Substitutions in a minibinder against an MBL fold metallo-hydrolase

The starting design is an 88-residue minibinder that lays its first strand along a strand of its target, an MBL fold metallo-hydrolase from the Terrabacteria group. All structures and binding effects here are computed, not measured.

Target: MPVYVHVIDHPDGRVLVDTGFTEVHPAAADLDPRPFPLDEQGFDLASVDLVVNTHLHFDHCGGNHLFPGTPIHVQRRELHDARTQDGYTIPEWVDPPGVTYVEVDGELELLPGIRLLPAPGHTPGSQIVVIDDVAGPVVIAGDTAVWFGELDDPQTEGQRLIRSLEPDQVWLAHEHEPWRPTAPSTTPE

Starting binder: GKKKKRIRAIAAADEAPDEEEFRRKMRERRRARDRNPDPRERRRKTADNPMAERAFEEIMEERRHNGPRRAEPIVEVEIEVEIDDPRQ

Co-folded model of the target and the binder:
């Protein structure tokens, strides 16, 4: 199962959504994890102006240590749960040296036309990134859905939120391709 | 005017699905509605979308027989999206 991160090249800055992980931790060994550290792929870490964590499961925040001093936007509820709930994530990956969190409480406009929205379901403190576009919103959803079938039959508040946005595309952390809606009828009434 | 932006997906890791969480979800779904076909699932069976036609259970069964699906090396999927920027 892939773990994708997403990069938004915006006129006002580069946004990275989630960070993967850079090493195999003993607590995650059962997942047969294989990290592809961003810096080892020739990605320019210094080019990132803003980081967003959709949530703080280890496979989404385990690369946060690569971005010391860069503001990492996470929902307040998610950061609280990650620090306090036993077995929630890998604690040493949440608070490595030099990591700077910006705690978001509810909706935030990160950059013009890019919003962070609470999307509870996968975790209570999960958030999605909504990017305005003329063809309809583009959503980067992390694990709000694990696979596309969950968007066709929403079961969580976050999944229903995504559908209510009427998105042109939905990008998931664990899918190789974006989800696109079936084209609506173009016949006028 | 209009400004362009680009979205890219970069493989940052590969991992097996969490089997305990998957098995728990499948047990819950079976207890709730396993005997009656969901009309929405029937609509999905007629869709010409490969992922839409595969139930999550079928994906996990394939994994058990074929091993975990691995992510490919860095794949850049690029789209252009336009932001209406009232600044010039």
């Amino acid at each position: 199962m892939p773990v994708y991160v997403h990069v938004i090249d915006h006129p006002d800055g580069r946004v990275l959504v989630d960070t993967g992980f850079t090493e195999v931790h003993p607590a995650a060994a059962d997942l047969d994890p294989r990290p592809f550290p961003l810096d080892e792929q020739g990605f320019d870490l210094a080019s990132v102006d803003l980081v967003v964590n959709t949530h703080l499961h280890f496979d989404h925040c385990g690369g946060n240590h690569l971005f010391p001093g860069t503001p990492i936007h996470v929902q307040r509820r998610e950061l609280h749960d990650a620090r306090t709930q036993d077995g929630y994530t890998i604690p040493e990956w949440v608070d490595p040296p030099g990591v700077t969190y910006v705690e978001v409480d509810g909706e935030l406009e990160l950059l013009p036309g890019i919003r962070l929205l609470p999307a509870p379901g996968h975790t209570p403190g999960s958030q999605i990134v909504v990017i305005d576009d003329v063809a309809g919103p583009v959503v980067i959803a992390g694990d709000t859905a694990v696979w596309f079938g969950e968007l066709d039959d929403p079961q969580t508040e976050g999944q229903r939120l995504i559908r209510s946005l009427e998105p042109d595309q939905v990008w998931l952390a664990h899918e190789h391709e974006p989800w696109r809606p079936t084209a609506p009828s173009t016949t006028p009434e | 005017g209009k400004k362009k932006k680009r979205i890219r997906a970069i493989a940052a890791a590969d991992e097996a699905p969490d089997e305990e969480e998957f098995r728990r979800k499948m047990r819950e779904r079976r207890r709730a509605r396993d005997r009656n076909p969901d009309p929405r699932e029937r609509r999905r069976k007629t869709a010409d979308n490969p992922m839409a036609e595969r139930a999550f259970e079928e994906i996990m069964e394939e994994r058990r027989h074929n091993g975990p699906r691995r992510a490919e090396p860095i794949v850049e999927v690029e789209i252009e999206v336009e932001i209406d920027d009232p600044r010039q």

Binder residues 6 to 15 form backbone hydrogen bonds with target M1, V3, V5, V7 and D9 on one side and R34 and F36 on the other. The binder's second strand lies against target W171 and D133, and two helices fall between the strands in its sequence. Each variant is made from the running best, initially this design, and compared with it.

Binder E15 touches target V3 and L31 and sits near the like charge of D59, while binder V77 rests on target W171. If we introduce E15F and V77H, should we expect the binder to improve?

Prediction: Yes, improvement is expected, and this variant becomes the running best. The pose shifts, and F15 nestles among target M1, V3, F21, L31, P33, F58 and D59, while H77 stays on W171. Trading a repelled carboxylate for an aromatic ring in a largely hydrophobic pocket probably helps, though neither substitution is tested alone.

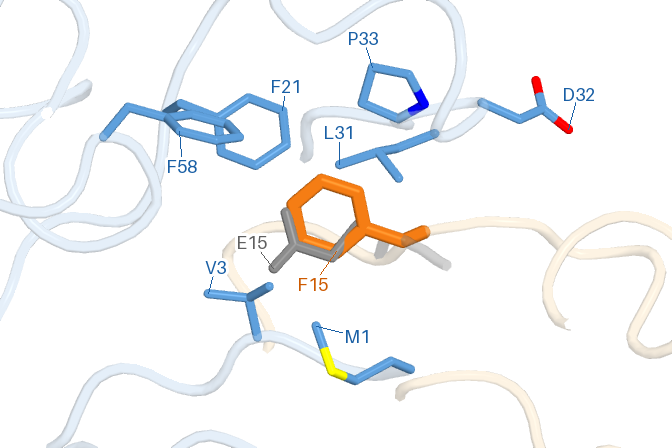
E15F with target M1, V3, F21, L31, D32, P33 and F58, the old side chain in gray, the new in orange and the target residues in blue. Only one of the repeated predictions is pictured each time, with dashes for its possible hydrogen bonds; some don't hold up in repeat predictions, and the text doesn't count them.

In the binder's second helix, R43 grazes target G87 and E58 has no lasting contact. Are R43A and E58D together favourable or unfavourable for binding?

Prediction: Neither; they look neutral and are not kept. Neither new residue holds on to the target, which may be why the pair matters little even though the pose shifts.

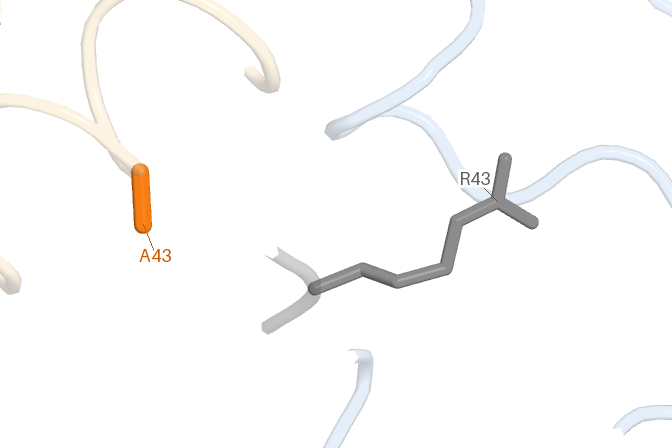
R43A, with the old binder overlaid on the new pose and no target residue near enough to draw.

Binder I59, in the second helix, touches target W147, and binder V81, in the second strand, touches target D133. Is the interaction likely to be reinforced by I59R and V81L?

Prediction: No, it is likely left as is, and the running best stands. R59 leaves W147 for a salt bridge with target D32, and L81 additionally reaches target V138. Binder R63 loses its bridge to target E175, so gains and losses may cancel.

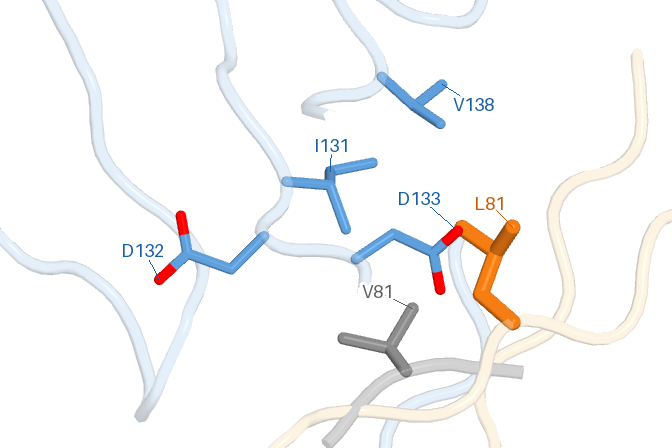
V81L with target I131, D132, D133 and V138.

Binder loop residue A16 makes backbone hydrogen bonds to target L31 and D32, and I59 still lies against target W147. Is A16Y with I59K positive, negative or null for affinity?

Prediction: Null, most likely, so neither is retained. Y16 leans on D32 in place of those backbone bonds, and K59 pairs with target E175. Each trades one interaction for another, apparently of similar worth.

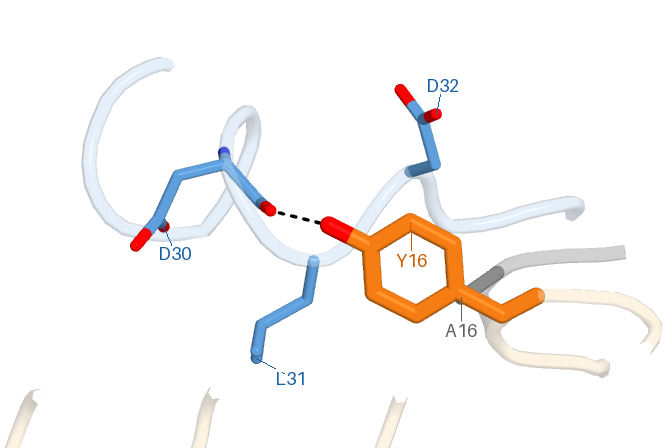
A16Y with target D30, L31 and D32.

In the running best, binder R6 pairs its backbone with target D9, while R42 in the second helix has no regular partner. Should we expect R6K and R42H to improve the binder?

Prediction: No, expect no meaningful change; the running best stays. K6 keeps the backbone bond, which needs no particular side chain, and H42 remains out of contact.

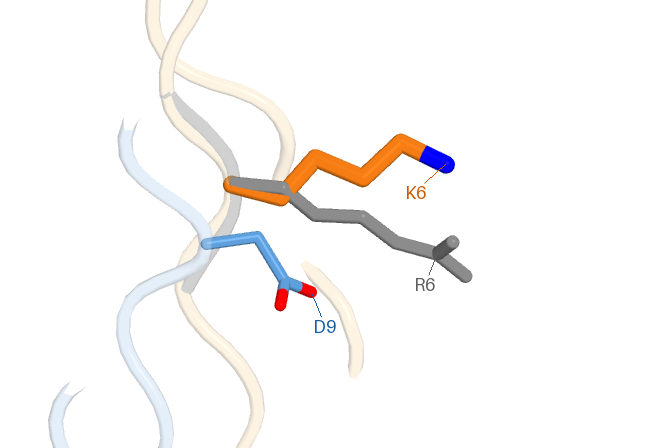
R6K beside target D9.

Binder P50 lies in the second helix and makes no persistent contact with the target. Is P50Q favourable or unfavourable for binding?

Prediction: Favourable, by a large margin, and this becomes the running best. Q50 only brushes target D86 and G87, too lightly to explain the result. Proline lacks the amide hydrogen that helices use for bonding, so replacing it may let this helix settle. The pose does shift, bringing binder P17 onto target L31, F22 onto target D30 and R43 into a salt bridge with target D86.

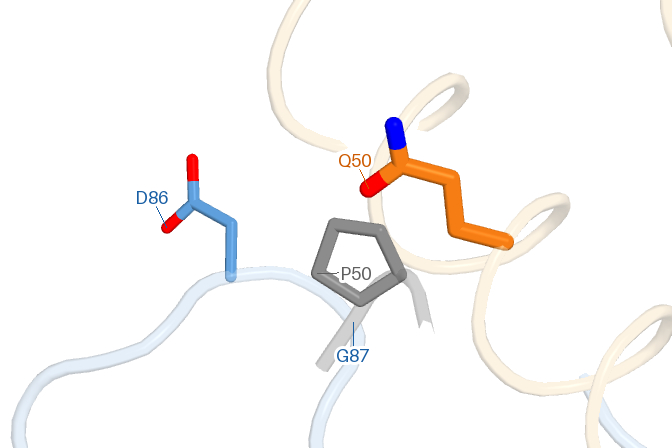
P50Q with target D86 and G87, the old binder overlaid on the new pose.

Binder K25, in the first helix, touches target D30. Binder loop residue E72 touches target H176 and bonds through its backbone to target Y4. Are K25R and E72R likely to reinforce the interaction?

Prediction: No, it is likely unchanged, and they are set aside. The old contacts remain, and R25 and R72 add salt bridges to target D30 and E177, respectively. Such bridges may barely repay the cost of shedding water.

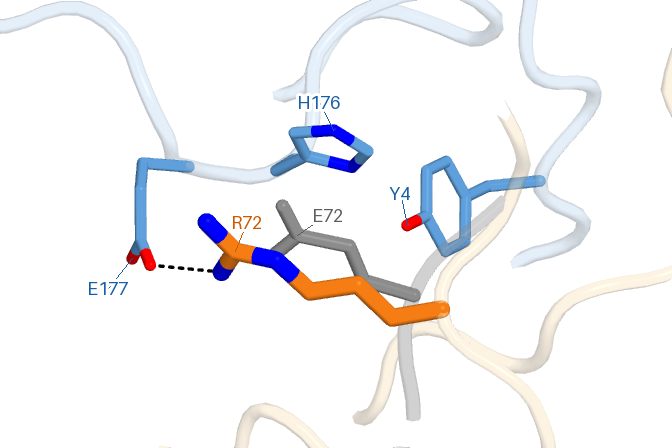
E72R with target Y4, H176 and E177.

Binder R6 now has a salt bridge as well as a backbone bond to target D9, and A16 pairs its backbone with target D32. How does R6K with A16Y rate for affinity: positive, negative or null?

Prediction: Null, most likely, leaving the running best in place. Both backbone bonds survive while the D9 salt bridge goes, suggesting that this bridge is dispensable.

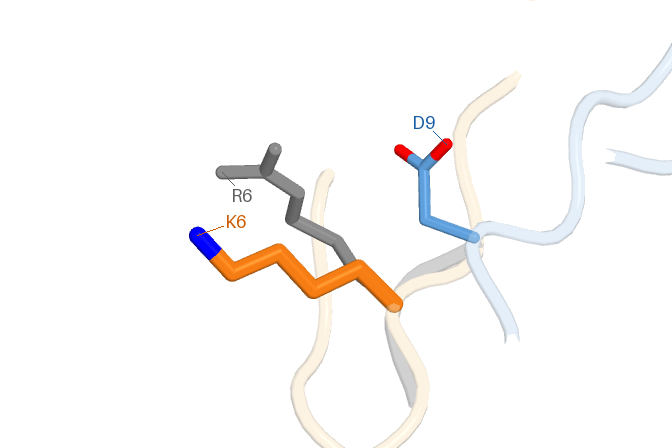
R6K with target D9.

Binder A16 has its backbone bond to target D32, and R44, in the second helix, forms a salt bridge with target E92. If we introduce A16Q and R44L, should the binder improve?

Prediction: No, expect about the same binding; neither is kept. Q16 preserves the backbone bond, and L44 lets go of the target at no evident cost. Position 16 seems to accept quite different side chains.

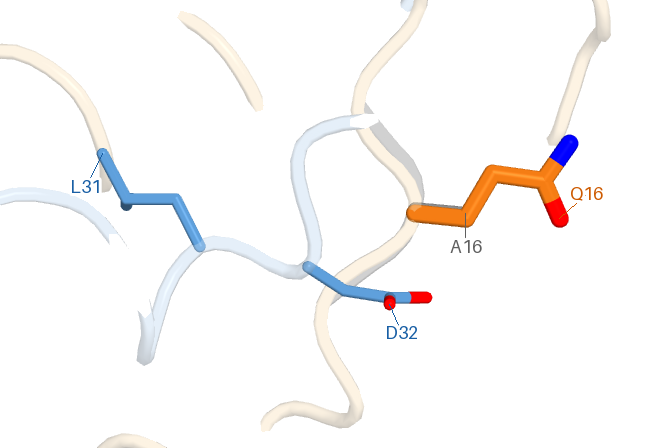
A16Q with target L31 and D32.

Binder T46, in the second helix, has no stable contact, while H77 rests on target W171. Are T46E and H77E favourable or unfavourable for binding?

Prediction: Neither; the pair looks neutral and is dropped. Neither glutamate engages the target. New contacts elsewhere, including binder I79 on target P178, may make up for the one lost at W171.

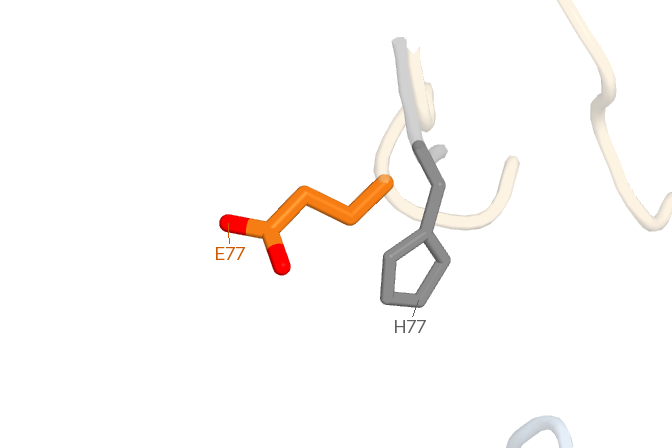
H77E, with the old binder overlaid on the new pose and no target residue within drawing range.

Binder K2, at the start of the first strand, has no consistent partner on the target. Is K2R likely to reinforce the interaction?

Prediction: No, it is likely left as is, and K2 stays. Arginine keeps the same charge and likewise finds nothing to hold.

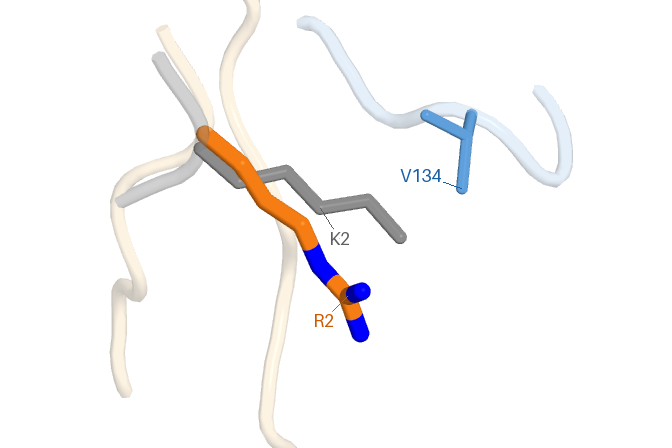
K2R with target V134.

Binder A47, in the second helix, touches target D86, and R87, near the chain's end, forms a salt bridge with target D12. Is A47E with R87V positive, negative or null for affinity?

Prediction: Null, most likely, and the running best stands. E47 still touches D86 despite their like charges, and V87 loses contact. Both look costly in principle, but water may screen the charges at these sites.

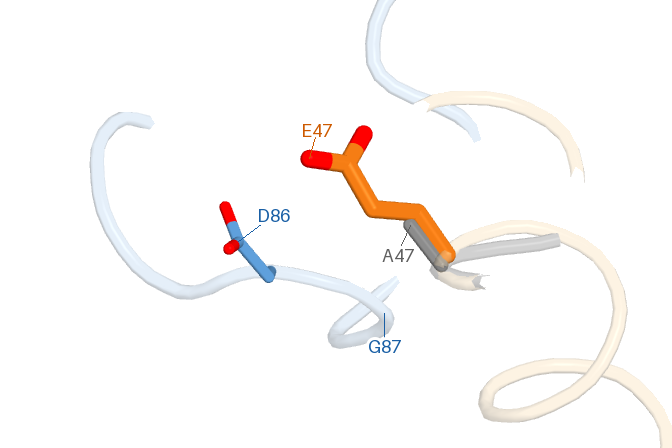
A47E with target D86 and G87.

In the binder's second helix, R54 hydrogen-bonds to target H57 and the backbone of Y88, while E61 sits near the like charge of target E150. Should we expect improvement from R54M and E61K?

Prediction: No, expect no real difference, so neither is carried forward. M54 stays against H57 without the hydrogen bonds, and K61 forms a salt bridge with E150. One change may offset the other, or both may matter little.

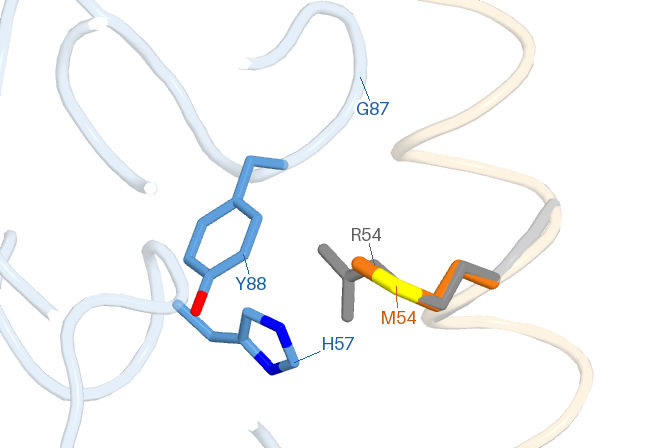
R54M with target H57, G87 and Y88.

In the binder's first strand, A9 touches target Y4 and W171, and A13 touches target V3 and F21. Are A9L and A13Y favourable or unfavourable for binding?

Prediction: Unfavourable, so both alanines stay. L9 additionally reaches target H6 and H176, and Y13 reaches target G20 and hydrogen-bonds to D59. However, binder I7, D14 and R69 lose their packing against target W171, F36 and H176, respectively. The added bulk plausibly disturbs the strand's seating, though either substitution could be responsible.

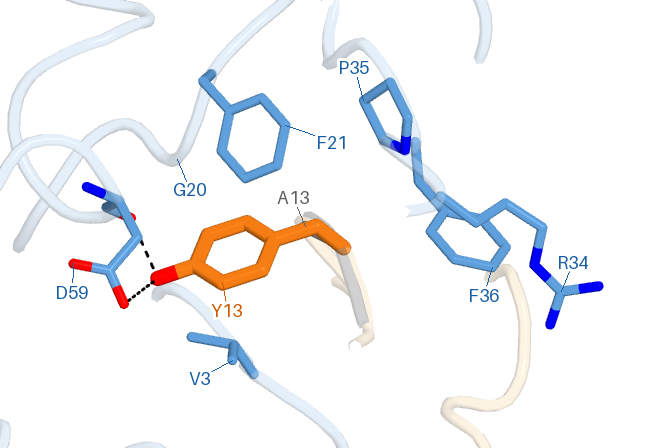
A13Y with target V3, G20, F21, R34, P35, F36 and D59.

Binder K5, in the first strand, lies against target H10 and I131, while R63 in the second helix now has no lasting contact. Is the interaction likely to be reinforced by K5V and R63V?

Prediction: No, it likely stays as it is, as does the running best. V5 keeps H10 but not I131, and V63 stays free. Binder E82 gains backbone bonds to target D133 and V134 while R44 loses its bridge to target E92, perhaps an even exchange.

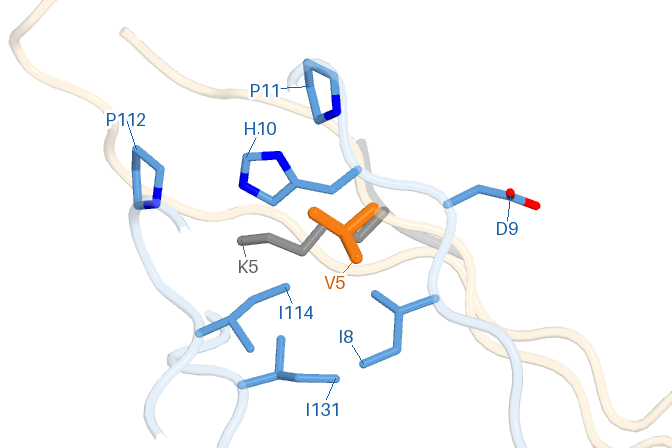
K5V with target residues including H10, P11 and I131.

Binder I74 sits in the loop before the second strand with no firm target contact, and K5 touches target H10 and I131. Does K5V with I74G rate as positive, negative or null for affinity?

Prediction: Positive, most likely, and this becomes the running best. V5 again keeps only H10. The backbone of G74 hydrogen-bonds to target Q41, and nearby binder R69 and A71 gain backbone bonds to target H176 and R34. Glycine's flexibility may let the loop fit more closely. The neutral result for K5V with R63V points toward I74G, although I74G is not tested alone.

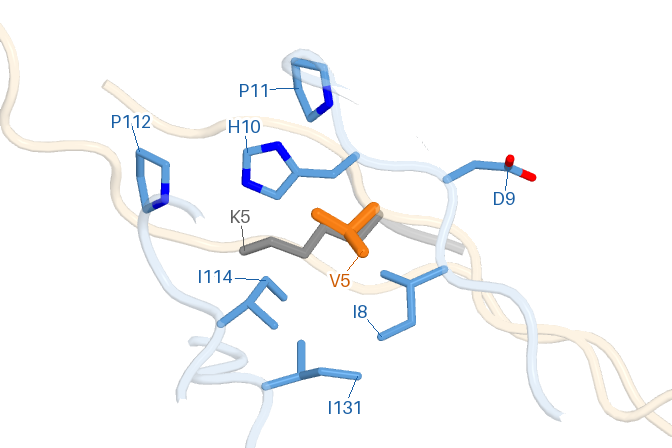
K5V with target residues including I8, H10, P112 and I131.

The best design overall carries K5V, E15F, P50Q, I74G and V77H. It is predicted to bind far better than the start, with a confidently modelled interface.

Final binder: GKKKVRIRAIAAADFAPDEEEFRRKMRERRRARDRNPDPRERRRKTADNQMAERAFEEIMEERRHNGPRRAEPGVEHEIEVEIDDPRQ

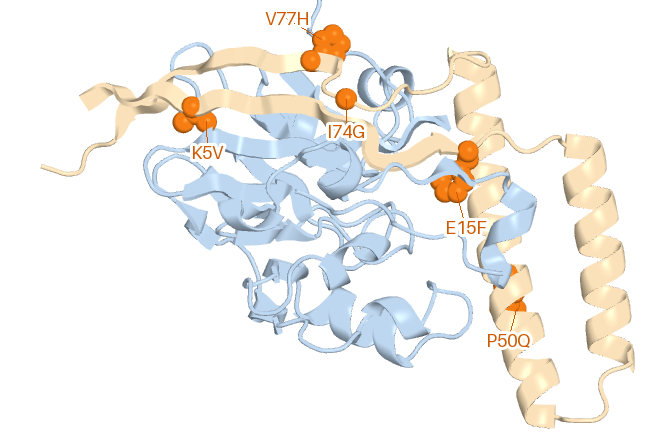
The whole final complex, with the target in pale blue, the binder in pale orange and side chains that differ from the start as orange spheres.

The predictions favour a binder whose residues 6 to 15 pair their backbone with the target and present mostly nonpolar side chains to its hydrophobic patches. Binder I7 meets target I131, V138 and W171; I10 meets target V7, L38 and F43; and F15 fills the pocket around target F21, L31 and F58. Small side chains appear to suit positions 9 and 13.

Beyond that strand, they favour glutamine over proline at binder position 50, the one gain traced to a single substitution. In the final model that helix sets M51 against target F58 and I90, and A55, F56 and I59 against target L31. Glycine probably suits loop position 74.

The things to avoid appear to be proline at 50, enlarging 9 and 13 together, and a negative charge at 15 beside target D59. Variants that add or remove outlying salt bridges generally leave predicted binding about the same.